# Substitutions in a minibinder for a Phaeodactylibacter HD/PDEase protein

Our target is an HD/PDEase domain-containing protein from Phaeodactylibacter.

Here is its sequence: MFALALPELLEALQFAAIKHQYDRRGGYSRLPYINHLIKVTNGLVNRCGFTEDTLLLAAVLHDIVEDTDVTGEELAERFGHEVAAIVLELTDDMSLSYEVRKQRQLETAAQLSRGARVIRLADKASNIEDIFSYPLDWSLDKKEAYLKNSEQIAAIIKGEHPRLDQWFDQTAKWAAQELEKQRQQ

And here is our starting minibinder: QKKKLGSFTKEDMEMFKQLVQVIAQIFMDAMEEDDDDDDEDLEEMEEDYQNMLQILVEMFQAIKKNQNQ

In silico complex, binder last:
Amino acid sequence: MFALALPELLEALQFAAIKHQYDRRGGYSRLPYINHLIKVTNGLVNRCGFTEDTLLLAAVLHDIVEDTDVTGEELAERFGHEVAAIVLELTDDMSLSYEVRKQRQLETAAQLSRGARVIRLADKASNIEDIFSYPLDWSLDKKEAYLKNSEQIAAIIKGEHPRLDQWFDQTAKWAAQELEKQRQQ
Amino acid sequence: QKKKLGSFTKEDMEMFKQLVQVIAQIFMDAMEEDDDDDDEDLEEMEEDYQNMLQILVEMFQAIKKNQNQ
Repeated sequence: MFALALPELLEALQFAAIKHQYDRRGGYSRLPYINHLIKVTNGLVNRCGFTEDTLLLAAVLHDIVEDTDVTGEELAERFGHEVAAIVLELTDDMSLSYEVRKQRQLETAAQLSRGARVIRLADKASNIEDIFSYPLDWSLDKKEAYLKNSEQIAAIIKGEHPRLDQWFDQTAKWAAQELEKQRQQ
Repeated sequence: QKKKLGSFTKEDMEMFKQLVQVIAQIFMDAMEEDDDDDDEDLEEMEEDYQNMLQILVEMFQAIKKNQNQ
């Protein structure tokens, strides 16, 4: 009903910062995890122009169920059922291997709601930026596999916002060029 | 273009300051976790922290601006 209330976004950021306080971007220069969440949310705001409260809250919280002891029920109680539903759409089953989880992301991409599609695409764009911008102990084959999986998912979920699609496309094109340069060395 | 946190309410500003304090402590803890960090690694993390703070300020200013009635 109302525009996003700043206290609620500030509360979500503080909650996420505390819950992820010991989480690090594995292999991404060991930055505290809150840095990733802020970068994804900022991309939605400043690159794309989103100001919708449910979307921005879900973006801040999008990994909290996957990575912490926070449950979907607690999330719904604190931030509402709509936010919790989007976060749950984006939550992998961590009992499964990395490769199975990435394949499931691809297989279920068409079923994502509008809010989940927006956040998934922004998350992929931000991760690609980090993978190719920071020191990371990944082989070029692993970086390529991540880029290709992200492009396959993007082909299914694009269309919600032209600036978001452009952010992803430009990032993926840049990453493909970086990968080609490094392979020719 | 000027960045204006002064358009926040006093309550919003206090919550923002608390958030920054929480994040600052988390970055300080991260810097202390690796005894093998050299000066270049610490400088990079400090720069990333300062960049993150700048992004946070700009994000809230953009949200407030886009919500103008």

Every structure and binding outcome that follows is a computer prediction, not a measurement.

## M59L

The M59L substitution is predicted to boost affinity. Met59, in the binder's second helix, touches the target's Thr41, Asn42 and Val45. Leucine trades Asn42 for Leu9, so its branched side chain may fit the nonpolar part of this patch better. This candidate becomes our working design.

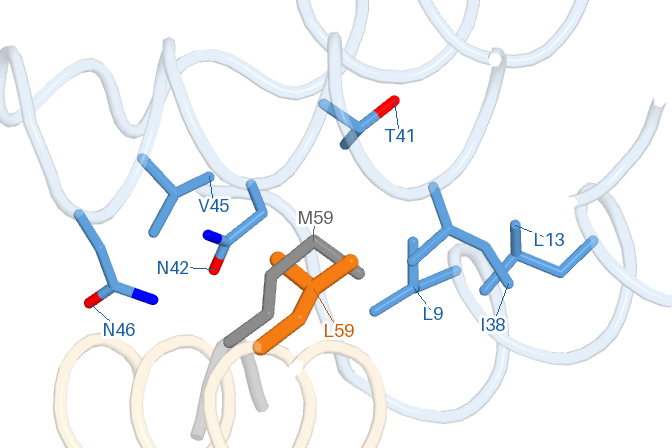
M59L, with the old side chain gray, the new one orange, and target residues including Leu9, Thr41 and Val45 blue. The close-ups each come from a single predicted structure, whose polar contacts are dashed; a bond that most other predictions lack is treated as absent in the text.

## F16V, M52N and N66Y

Our calculations indicate that F16V, M52N and N66Y together strongly disfavor complex formation. Position 16 still only grazes the target's Leu10, and Tyr66 reaches target Gly49 as well as Thr51. Asn52 hydrogen-bonds to target Asn35 but gives up methionine's contact with Ile38. We can't single out a culprit, and all three are dropped.

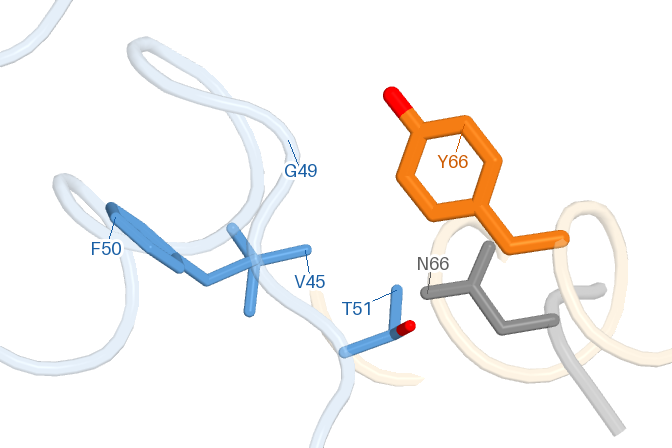
N66Y beside the target's Gly49 and Thr51.

## L56F

The change is L56F, and the predicted verdict is strongly destabilizing for binding. Leu56, in the second helix, rests against the target's Ile38. With phenylalanine, the binder cannot be placed reliably, perhaps because the rigid ring is too bulky. Leucine stays.

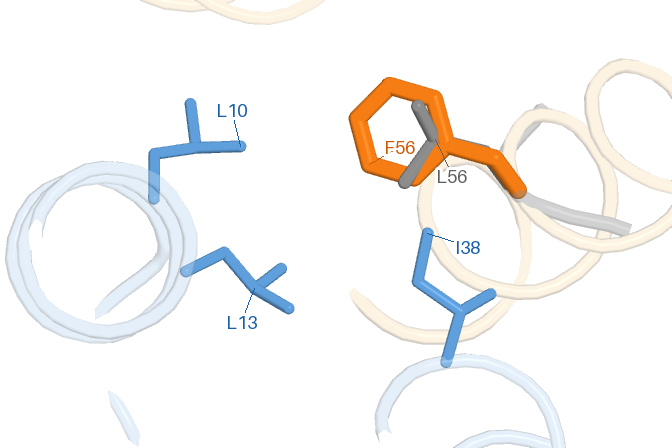
L56F with the target's Leu10, Leu13 and Ile38.

## F60H

With F60H, predicted binding deteriorates sharply relative to the working design. The binder's Phe60 lies against the target's Leu6 and Leu10, while histidine keeps only Leu6. A polar ring may be a poor partner for these leucines, and we set it aside.

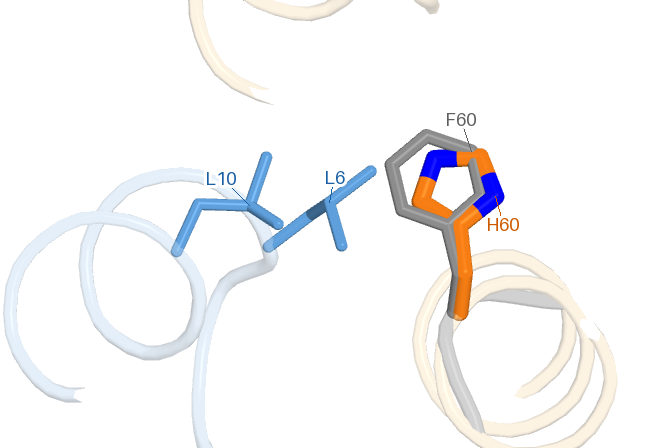
F60H beside the target's Leu6 and Leu10.

## D48E and L59M

The D48E and L59M pair is predicted to leave affinity about the same. The longer Glu48 keeps target Leu31 and adds packing and a hydrogen bond with Tyr134. Met59 returns from target Leu9 to Asn42. Since leucine fares better in isolation, glutamate may be offsetting its loss. Neither is kept.

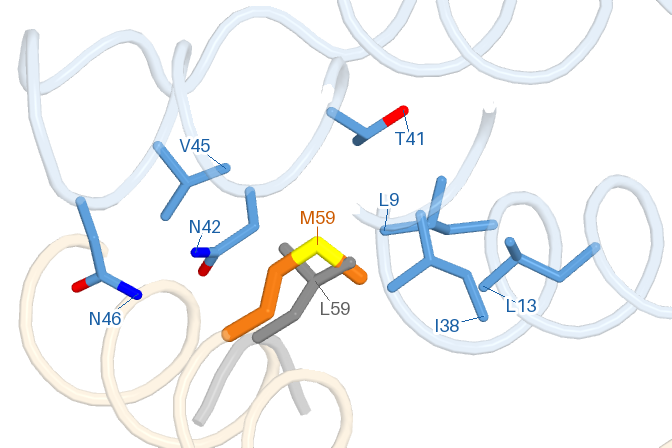
L59M among the target's Leu9, Thr41, Asn42 and Val45.

## F27G and A30G

Our calculations indicate that F27G with A30G heavily disfavors the complex. Both original residues, in the first helix, sit against the target's Pro32, and the candidate has no dependable bound structure. Glycines remove that packing surface and may also loosen the helix. We discard both.

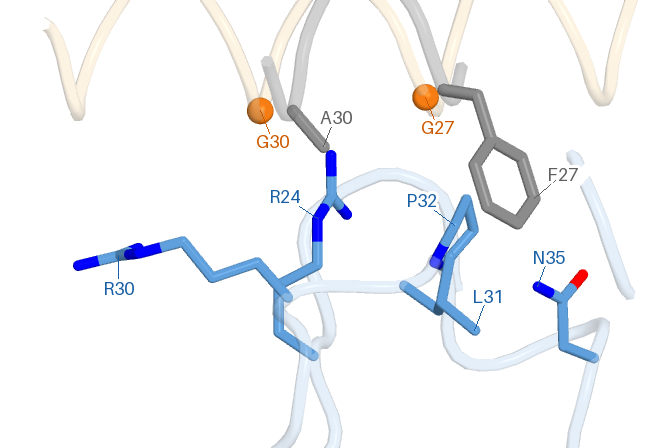
F27G and A30G near the target's Leu31 and Pro32.

## M15Q

For M15Q, the computed verdict is neutral for binding. Met15, in the first helix, touches the target's Pro7 and Leu10, while the more polar glutamine holds only Leu10. The proline contact therefore seems dispensable, though methionine stays.

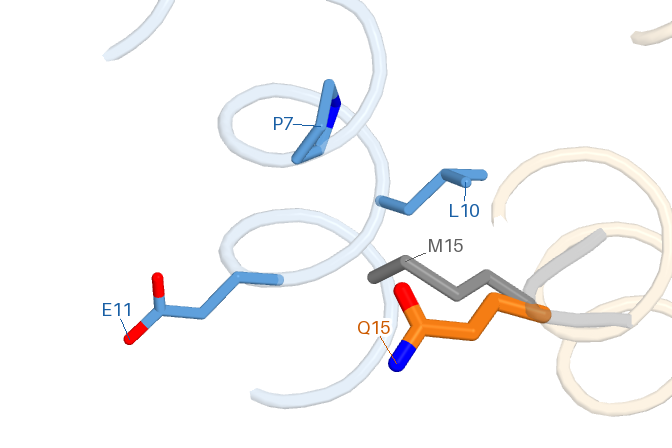
M15Q beside the target's Pro7, Leu10 and Glu11.

## D29L

Now take D29L: against the working design, modelled binding deteriorates greatly. Asp29, in the first helix, only brushes the target's Arg24. Leucine meets target Tyr22, but the binder's Ile23 loses target Ile34, and its Gln67 loses a hydrogen bond to the target backbone. Perhaps negative charge near the arginine matters, or the binder shifts. We keep aspartate.

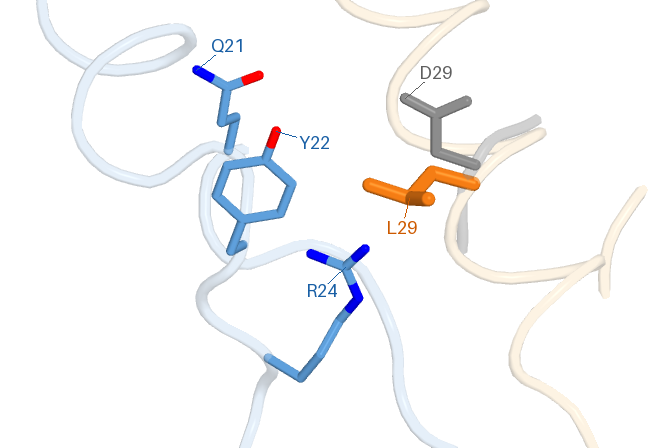
D29L near the target's Gln21, Tyr22 and Arg24.

## F8M

The F8M substitution is predicted to spare affinity. Phe8, in the loop before the first helix, leans on the target's Leu6, whereas methionine finds no lasting partner. This loop contact apparently adds little. The working design is unchanged.

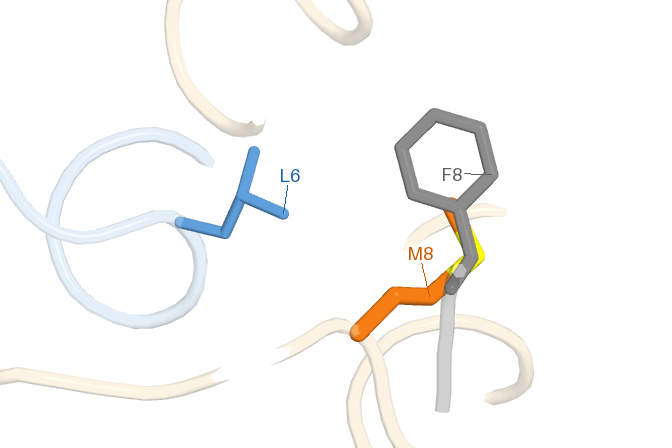
F8M with the target's Leu6.

## M15V and L19F

Our calculations indicate that M15V with L19F strongly disfavors binding. Val15 loses the target's Pro7, while Phe19 adds target Leu10 to Leu13 and Gln14. Farther off, the binder's Gln67 lets go of target Ala5 and Leu6. The larger ring might displace the binder, but we can't separate the two substitutions. Both are dropped.

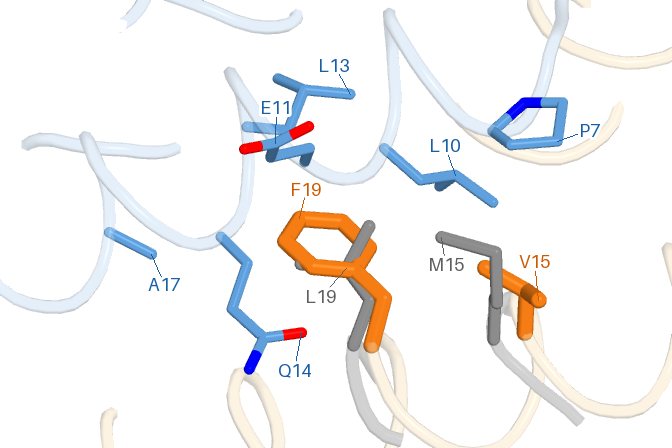
M15V and L19F along the target's Pro7, Leu10, Leu13 and Gln14.

## E58Q and F60K

The changes are E58Q and F60K, and the predicted verdict is severely destabilizing for binding. The binder's Glu58 only skims target Asn42 and Asn46, while its Phe60 covers target Leu6 and Leu10. Putting a charge against leucines is a plausible cost, but there is no trustworthy complex to inspect. Neither goes forward.

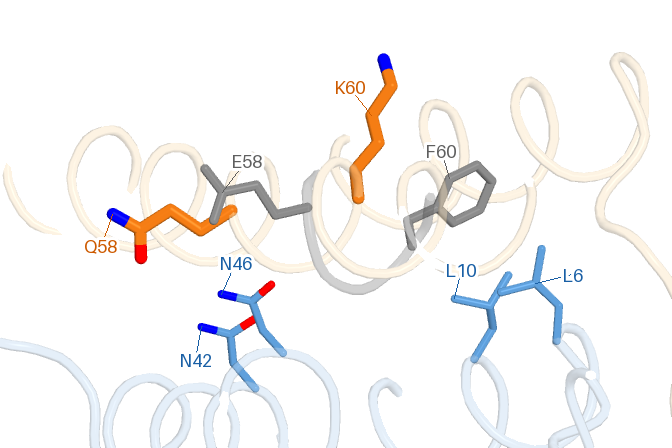
E58Q and F60K with the target's Leu6, Leu10, Asn42 and Asn46.

## F27Y and L59T

With F27Y and L59T, predicted binding persists essentially unchanged. Tyr27 keeps a ring against the target's Pro32. Thr59 loses target Leu9 and Thr41, retains Val45 and hydrogen-bonds to Asn42, so a polar contact may compensate for lost packing. We stay with the working design.

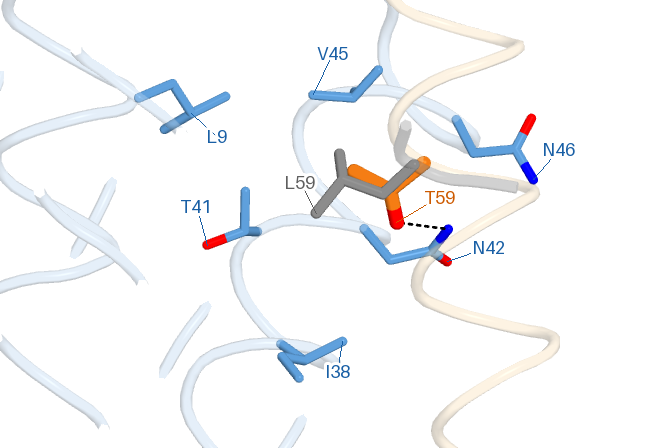
L59T among the target's Leu9, Thr41, Asn42 and Val45.

## F27Y and I55L

The F27Y and I55L pair is predicted to boost affinity. Tyr27 again rests on target Pro32. Position 55 trades target Ile38 for Lys39, stays against Asn42 and adds a backbone hydrogen bond with it. The binder's Glu44 also hydrogen-bonds to target Ser29, and its Met45 meets target Leu31 and Pro32. The second helix may be seated better, though neither substitution is tested alone. Both enter the working design.

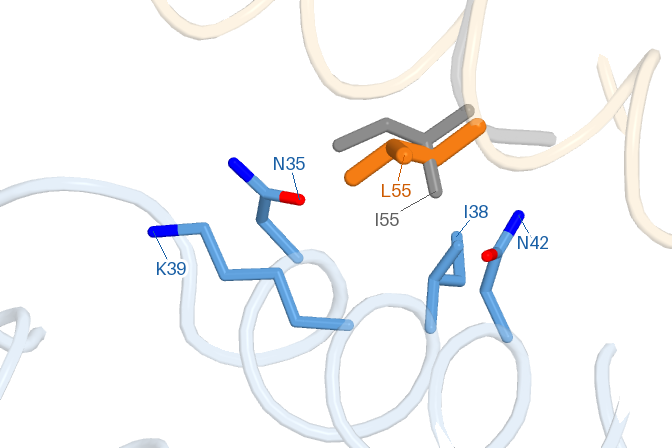
I55L beside the target's Ile38, Lys39 and Asn42.

## D41L, M52T and F60T

Our calculations indicate that D41L, M52T and F60T together favor complex formation. Leu41 reaches the target's Ser29, where aspartate has no steady partner. Thr52 gives up target Ile38 but hydrogen-bonds to Asn35, as the binder's Asn51 now does too. Thr60 keeps target Leu6 and loses Leu10.

Notice that Asn52 makes a similar bond, and His60 loses the same leucine, in candidates that fare far worse. Those contacts alone can't explain this gain. All three substitutions go forward together.

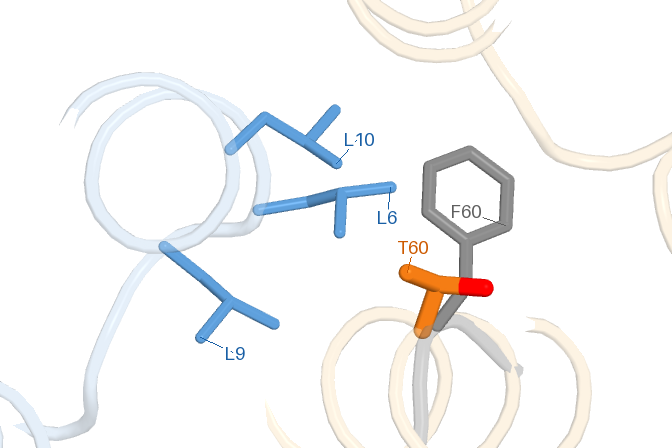
F60T near the target's Leu6, Leu9 and Leu10.

## V22I

For V22I, the predicted verdict is neutral for binding. Val22, in the first helix, hardly reaches the target's Gln14, Ala17 and Ile18. Isoleucine's extra carbon brings it against Gln14 and Ile18, but closer contact brings no evident benefit. Valine stays.

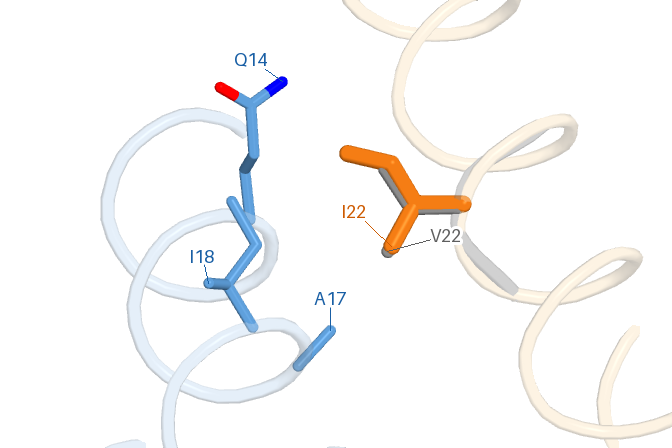
V22I facing the target's Gln14, Ala17 and Ile18.

## Q18L, D48I and T60Y

With Q18L, D48I and T60Y, computed binding falls far below the working design's. Binder position 18 still just grazes target Gln14. Ile48 trades target Asn35 for Tyr134, and Tyr60 regains target Leu10. Meanwhile the binder's Phe8, Glu44 and Met45 lose interactions with target Leu6, Ser29 and Pro32, respectively. That suggests a wider rearrangement, whose cause we can't isolate. None is kept.

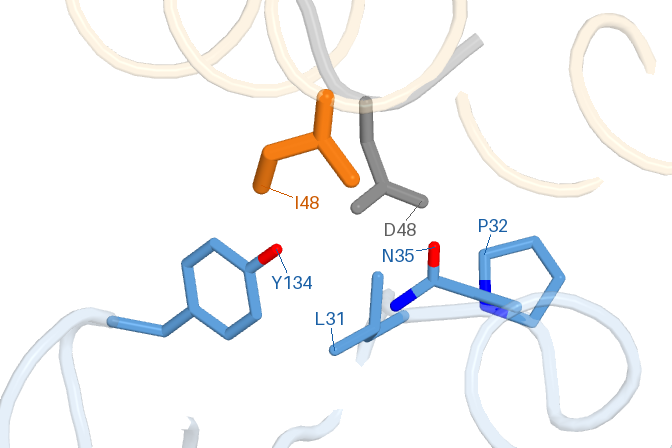
D48I among the target's Leu31, Asn35 and Tyr134.

## E44L

The E44L substitution is expected to spare affinity. The binder's Glu44 hydrogen-bonds to target Ser29 and touches Tyr134. Leucine forfeits the bond but nestles against Leu31, Tyr134 and Pro135 in the target's loops, apparently an even exchange. We retain glutamate.

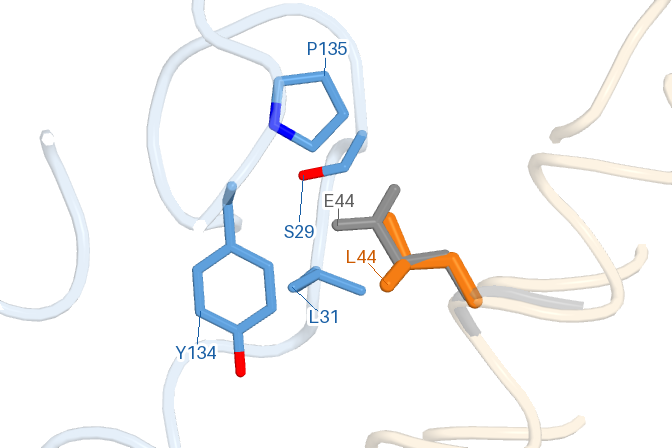
E44L with the target's Ser29, Leu31, Tyr134 and Pro135.

## V22I and I63V

Our calculations indicate that V22I with I63V is neutral toward complex formation. Ile22 again meets target Gln14 and Ile18. Late in the second helix, the shorter Val63 loses target Val45 but keeps Leu4, Leu6 and Leu9, which may be enough. Neither is adopted.

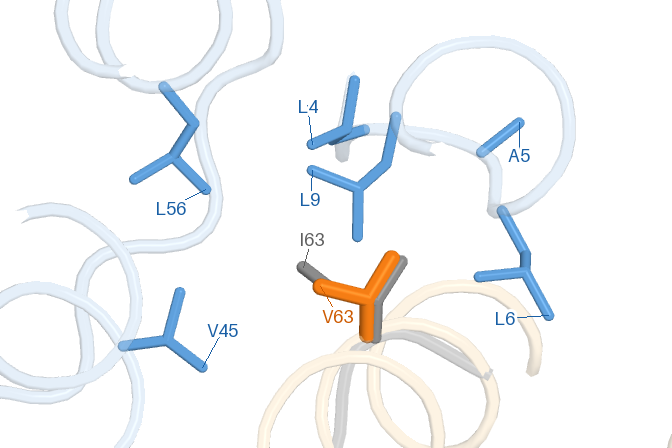
I63V among the target's Leu4, Leu6, Leu9 and Val45.

## What this target wants from a binder

The best design overall carries F27Y, D41L, M52T, I55L, M59L and F60T. It is predicted to bind far better than the start, with a confidently modelled interface.

Here is its sequence: QKKKLGSFTKEDMEMFKQLVQVIAQIYMDAMEEDDDDDDELLEEMEEDYQNTLQLLVELTQAIKKNQNQ

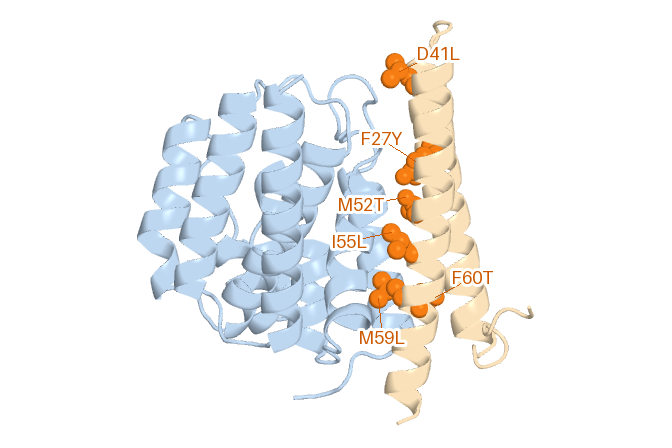
The final complex, with the target pale blue, the binder pale orange, and side chains that differ from the start as orange spheres.

The predictions favor two helices presenting largely nonpolar faces. On the first, the binder's Leu19, Ile23 and Ile26 cover target Leu13, Ile34 and Ala17, while an aromatic ring at 27 and alanine at 30 meet target Pro32. On the second, they favor leucines at 55, 56 and 59 along the target helix from Ile38 to Val45, and a branched nonpolar residue at 63.

Polar contacts complete the modelled interface. The binder's Glu33 forms a salt bridge with target Arg24, its Asn51 and Thr52 bond to target Asn35, and its Gln67 bonds to the backbone of target Leu6. Leucine at 41 and threonines at 52 and 60 are supported only as a set.

Binder positions 8, 22 and 44 tolerate the alternatives tried, and 15 accepts glutamine. The predictions argue against phenylalanine at 56, histidine at 60 and leucine at 29. They also disfavor paired glycines at 27 and 30, and the tested combinations containing asparagine at 52, phenylalanine at 19, or lysine or tyrosine at 60. On this surface, a bigger side chain or an extra contact is no assurance of better predicted binding.